The target was a histidine-containing phosphotransfer protein from Pentapetalae.

Target sequence: MDALVAQLQMQFRDYTISLYQQGFLDDQFTELKKLQDDGSPDFVAEVLSLFFEDCVKLIGNMARALDQTGTVDFSQVGASVHQLKGSSSSVGAKRVKGLCVTFKEYCEAKNYEGCVRCLQQVDIEYKALKTKLQDMFNLEKQIIQAGGRVPQVDIN

Starting binder sequence: SSSKALKVAVYAFIGFFGGADFEDDDDDEELLRRTLEYLRNNKDISFDELLQFLIDNAGTDEAKAIEERAQRRRSAGQGIFERIIKEL

Predicted complex (target, then binder):
């Protein structure tokens, strides 16, 4: 049991560090995790569910706006990008946030093709992040089921 | 310490209810600062009072969006709000 816990904790540390090294997460996610304690054991998962809900809704809104026949309303697309950038910043979704910076530039330039490419990349990256975070949470569950505690991970 | 934790929790709340982008909009940065000041001066604030503060400090179109999000997200938003109160 103790050996299993130690192995799972090592896997969790290595996996978590890899998410930062690959740019899926930034320090804001670390700060978000610090708010979670035994009195609020689902806090991070709950906040992330709000972020993923925003991703689904805002990506859908932007896809519809960009797919309109006639003149594209880049102001409407930009408003959605603005909201998504705020949500991604709040949870430390670094790759999604970075795409939103570029996306806002394309919206300001009224660059239809740039907007479509950014939207496609945002869709890919938020789904990749969701899968990565599901895997991270599954490791947390395994540690707890083995009788251990989820360790604090030093990102330095 | 608790000042940084409070800012992180408030940042999340405003981001999800206010639709704010603090890195890219000076008005959104000012909203965060004013909200933190308001909370420090009103430590017995309720969830609905905090939402009303955001509505009162938003433009007409943003106020409608905040009300709509509050209706859909009250349960999850309560969790973030409770963390804000804990850090005050």
């Amino acid at each position: 049991m103790d050996a299993l816990v130690a192995q799972l904790q090592m896997q969790f540390r290595d996996y978590t560090i890899s998410l930062y090294q690959q740019g899926f997460l930034d320090d804001q996610f670390t700060e978000l995790k610090k708010l979670q304690d035994d009195g609020s054991p689902d806090f991070v998962a709950e906040v992330l569910s709000l972020f993923f809900e925003d991703c689904v809704k805002l990506i859908g809104n932007m896809a519809r706006a960009l797919d309109q026949t006639g003149t594209v309303d880049f102001s409407q697309v930009g408003a959605s990008v603005h909201q998504l950038k705020g949500s991604s910043s709040s949870v430390g979704a670094k790759r999604v946030k970075g795409l939103c910076v570029t996306f806002k530039e394309y919206c300001e330039a009224k660059n239809y093709e740039g907007c479509v490419r950014c939207l496609q990349q945002v869709d890919i990256e938020y789904k990749a992040l969701k899968t990565k975070l599901q895997d991270m949470f599954n490791l947390e569950k395994q540690i707890i089921q083995a009788g251990g505690r989820v360790p604090q991970v030093d990102i330095n | 310490s608790s000042s940084k934790a409070l800012k992180v929790a408030v940042y999340a709340f405003i981001g999800f209810f206010g639709g704010a982008d603090f890195e890219d909009d000076d008005d959104d940065e000012e909203l965060l600062r004013r909200t933190l000041e308001y909370l420090r001066n009103n430590k017995d604030i309720s969830f609905d009072e905090l939402l009303q503060f955001l509505i009162d400090n938003a433009g007409t179109d943003e106020a409608k969006a905040i009300e709509e999000r509050a209706q859909r997200r009250r349960s999850a938003g309560q969790g973030i709000f409770e963390r804000i109160i804990k850090e005050l």

All structures and effects described here came from computation, and none was measured by experiment.

Introducing R72N into the starting binder gave no shift in predicted binding. R72, in the binder's fourth helix, had rested against target K57, placing two positive charges close together. Asparagine removed that pairing but hardly reached the lysine, and binder E23 lost its salt bridge to target K85. The starting design remained the reference.

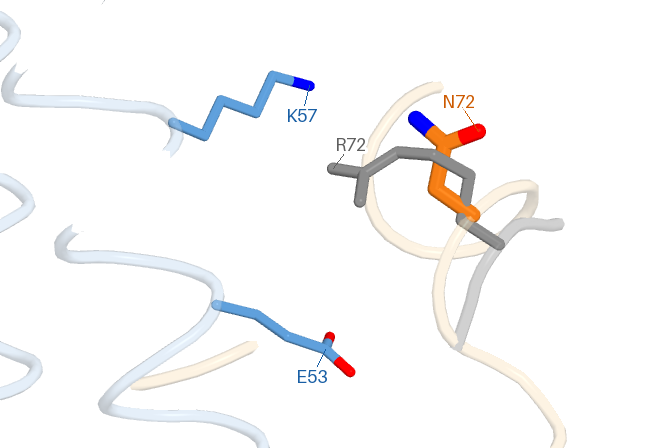
R72N near target E53 and K57, with the old side chain in gray, the new one in orange and target residues in blue. Only one of the repeated predictions is pictured each time, with dashes for its possible hydrogen bonds; the description keeps to bonds found in a majority of the models.

When R83M was made in the fifth helix, predicted binding went up. The arginine had lain against target L35 and F43, with a hydrogen bond to the L35 backbone and a salt bridge to target D37. Methionine gave up those polar links but kept the hydrophobic ones, and binder E87 also came against L35. A flexible, uncharged side chain probably suited this greasy patch better. This variant became the reference.

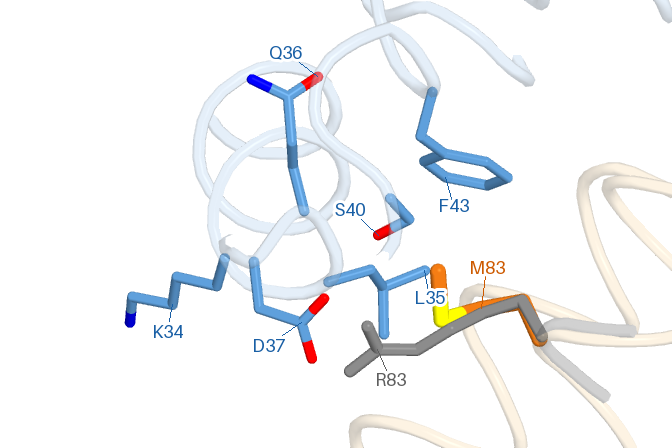
R83M beside target L35, D37 and F43.

G19L was a loss for predicted binding. The loop glycine had only grazed target H82 and Q83, and leucine found no lasting contact. Binder R69 gained a salt bridge to target D54, while binder R72 lost one to target E53. The loop may have needed glycine's backbone freedom, and the replacement was dropped.

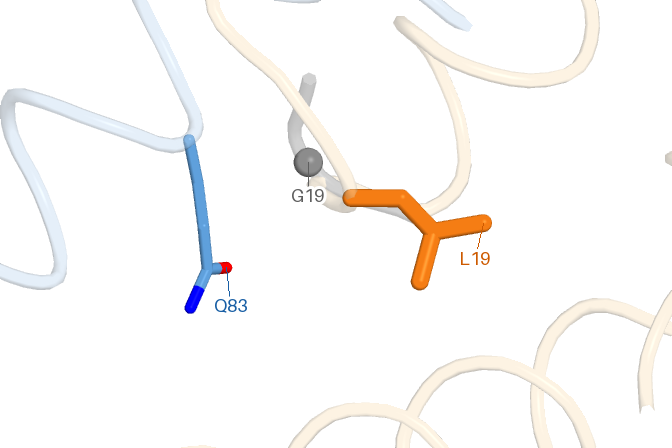
G19L near target Q83.

Introducing A12V in the first helix improved predicted binding. Alanine had scarcely reached target S90, whereas valine sat against it, presumably filling a small gap. The neighboring binder Y11 gained a hydrogen bond to target S89, although binder E87 lost its contact with target L35. The reference now carried both R83M and A12V.

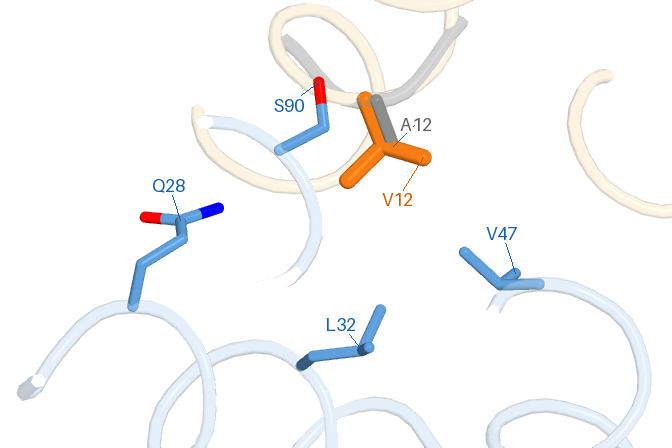
A12V among target Q28, L32, V47 and S90.

With F16L, modelled binding stayed about where it was. The phenylalanine, in the first helix, had occupied a largely hydrophobic pocket formed by target V47, L50, F51, S87, S90 and V91. Leucine retained only L50 and S87, while binder R69 picked up a salt bridge to target D54. A smaller nonpolar residue was apparently tolerated despite the lost contacts, but the reference kept F16.

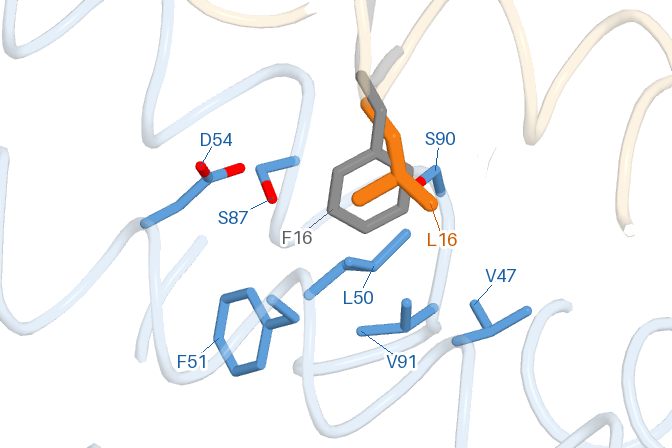
F16L among target V47, L50, F51, S87, S90 and V91.

F16Y was a large loss for predicted binding. Of the same pocket, tyrosine touched only target L50, and binder R73 lost both its contact with that leucine and its hydrogen bond to the L50 backbone. New salt bridges from binder D21 to target K104 and binder R69 to target D54 did not compensate. Since leucine had been accepted, the likely trouble was the hydroxyl, which added length and polarity where the pocket could accommodate neither.

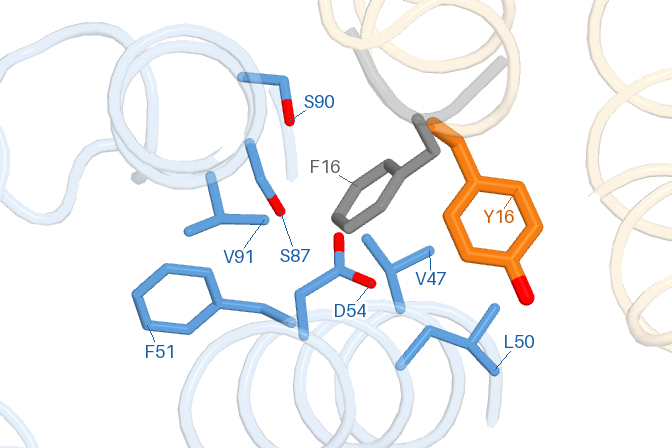
F16Y among target V47, L50, F51, S87, S90 and V91.

Introducing R72E brought a decline in predicted binding. The charge reversal turned the like-charge pairing with target K57 into a salt bridge, and binder R69 again paired with target D54, so the contacts did not explain the result. Target E53 and D54 lay nearby, and that acidic stretch may have accepted arginine or neutral asparagine more readily than another carboxylate. R72 stayed.

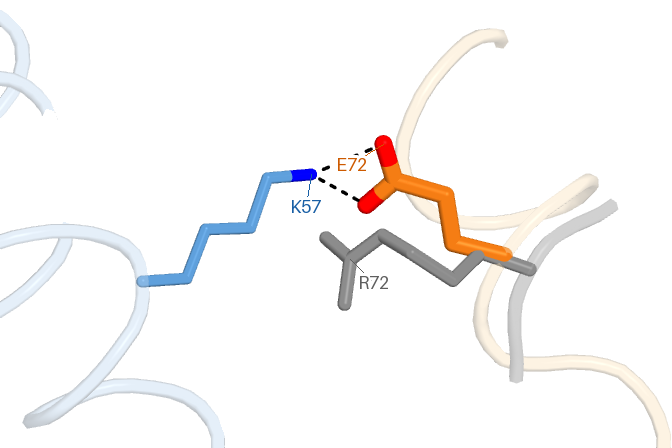
R72E beside target K57.

When R69I was made in the fourth helix, predicted binding fell sharply. Arginine had only brushed target Q83, and isoleucine settled against it. Elsewhere, binder F16 lost contact with target S90, and binder R72 moved away from target K57. A branched hydrophobic residue may have fitted this polar edge poorly and shifted the binder, though the contacts alone hardly accounted for so large a drop.

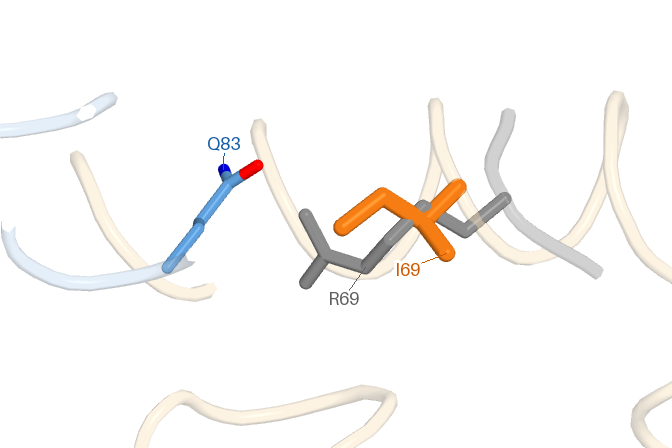
R69I beside target Q83.

E23L was neutral for predicted binding. In the reference, this loop glutamate made only glancing contact with target K104. Leucine lay against target H82 instead, and binder A20 met target A79. These added contacts at the rim seemed to count for little, and the reference was unchanged.

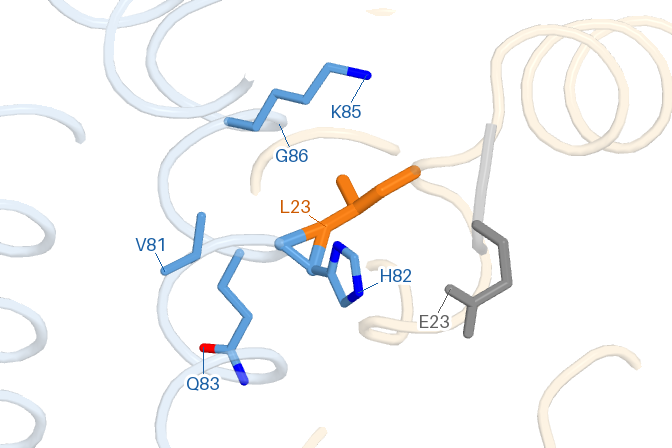
E23L near target H82, Q83 and K85, with the old binder laid onto the new pose.

Introducing M83I produced a steep decline in predicted binding. Methionine had covered target L35 and F43, but isoleucine held no consistent contact with the target, and binder F16 lost its contact with target S90. Hydrophobicity alone was evidently not enough. Arginine and methionine, which both reached the patch, are long and unbranched near the backbone, whereas isoleucine was probably too short and stiff. M83 was retained.

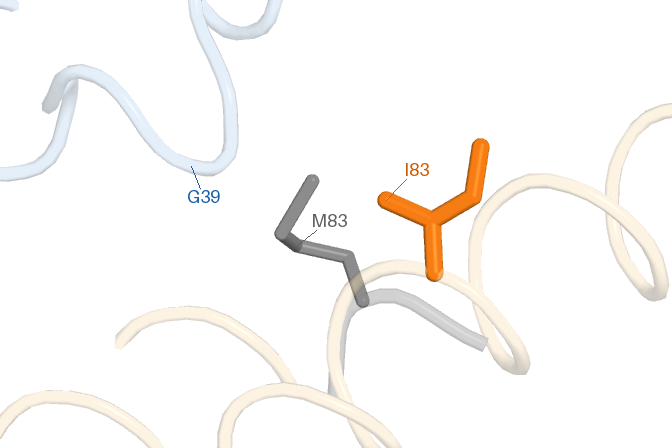
M83I near target G39, with the old binder laid onto the new pose.

With V12N, modelled binding went down a long way. Asparagine touched target S90 just as valine had, but binder F16 lost target S87 and S90, and binder R73 lost its hydrogen bond to the backbone of target L50. Because alanine had served and valine had done better, the site appeared to need a small nonpolar residue. An amide here may have been hard to bury and unsettled the neighboring pocket.

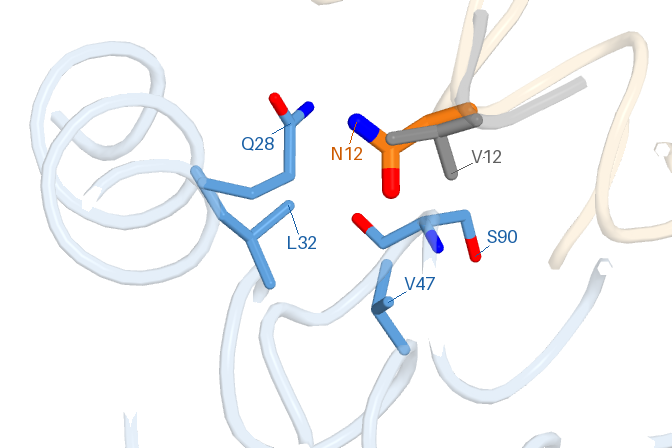
V12N among target Q28, L32, V47 and S90.

Y11P was a heavy loss for predicted binding. The tyrosine had stretched across target Q28, S89 and S90 and formed a hydrogen bond with S89. Proline kept only a faint touch on S90, and the bond from binder R73 to the target L50 backbone disappeared. Besides removing the ring, proline probably distorted the first helix, since it cannot donate a backbone hydrogen bond. This variant could not separate the two effects.

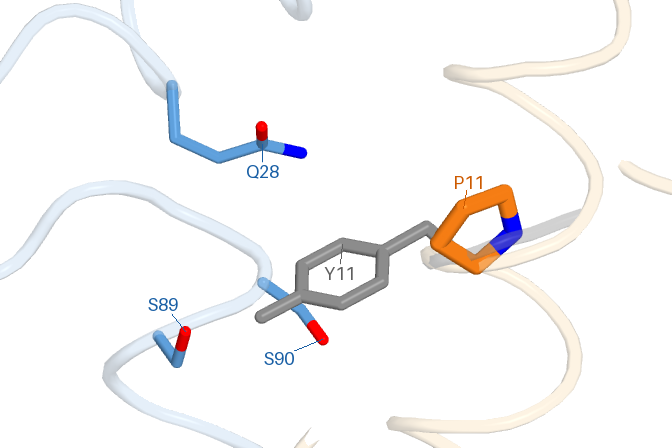
Y11P beside target Q28, S89 and S90.

Introducing E23Q left predicted binding essentially unchanged. Glutamate had been at the limit of contact with target K104, and glutamine was similarly marginal to both K104 and target H82. Taken with E23L, this suggested that the charge at this loop position mattered little. The reference kept E23.

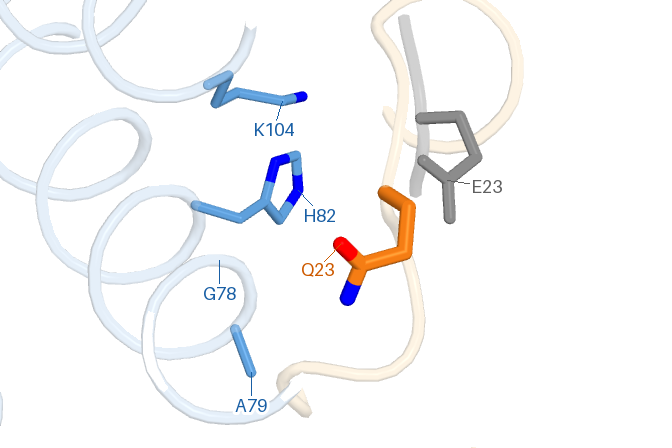
E23Q near target H82 and K104.

When G15D was made in the first helix, predicted binding dropped markedly. Glycine had lightly skimmed target G86, S87 and S90. Aspartate pressed against G86 and S90 and formed hydrogen bonds to S90 and the S87 backbone, while binder D21 gained a salt bridge to target K104. However, binder Y11 lost its hydrogen bond to target S89, and binder F16 lost contact with S90. The helices probably approached too closely here to admit a charged side chain without disturbing its neighbors, and G15 stayed.

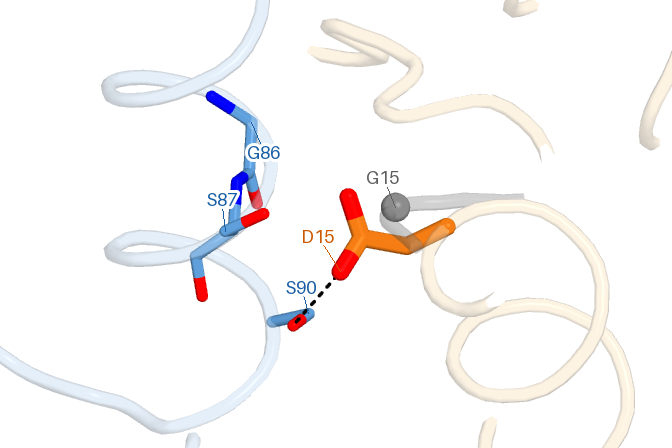
G15D against target G86, S87 and S90.

D25E was neutral for modelled binding. The aspartate, in the second helix, had formed a salt bridge with target K85. The longer glutamate found no regular partner, while binder F22 came against target H82. Either the bridge contributed little or the new contact offset its loss, and the replacement was not carried forward.

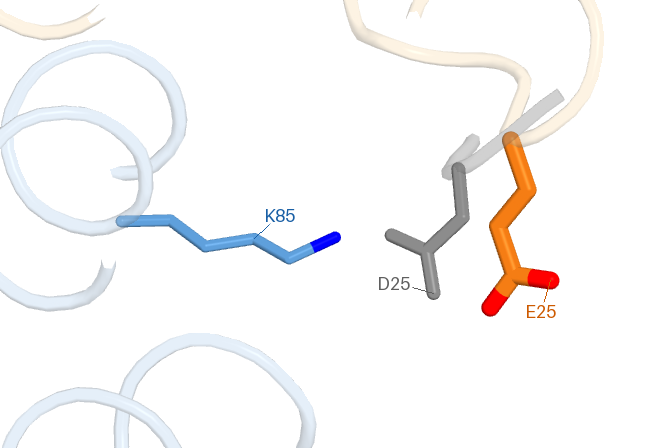
D25E near target K85.

The best design overall was the reference carrying A12V and R83M. Its predicted binding was far better than that of the starting binder, and its interface was modelled with confidence.

Final binder sequence: SSSKALKVAVYVFIGFFGGADFEDDDDDEELLRRTLEYLRNNKDISFDELLQFLIDNAGTDEAKAIEERAQRRRSAGQGIFEMIIKEL

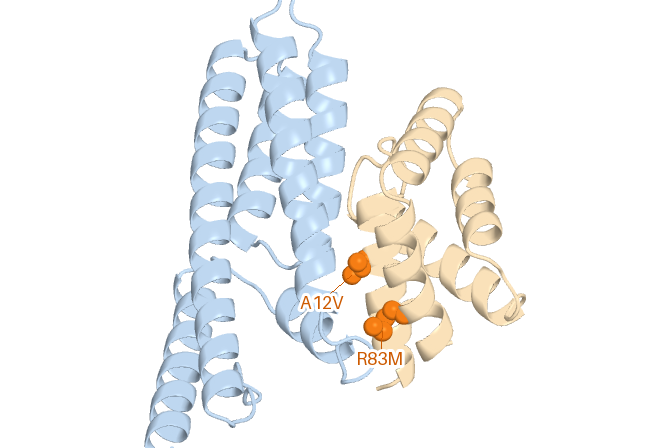
The whole final complex, with the target in pale blue, the binder in pale orange and the side chains that differ from the start as orange spheres.

The predictions favored a closely fitted, mostly nonpolar face on the binder's first helix. That meant tyrosine at 11 over target Q28, S89 and S90, a small hydrophobic residue such as valine at 12, glycine at 15, and phenylalanine or leucine at 16 in the pocket by target L50. On the fifth helix, they favored a long, flexible, uncharged side chain at 83, with methionine covering target L35 and F43.

Other contacts supported the model but were never tested by replacement. Binder V8, A76 and I80 lay against target L35, L50 and V47, respectively, and binder K4, R73 and K86 formed salt bridges with target E31, D54 and D37. Binder positions 23 and 25 tolerated the changes tried, and 72 accepted asparagine.

The predictions argued against proline at binder position 11, polar or charged additions at 12, 15 and 16, leucine in place of G19, isoleucine at 69 or 83, and glutamate at 72. A new salt bridge or hydrogen bond was no guarantee of a predicted gain, particularly when it came at the expense of the fit around binder Y11 and F16.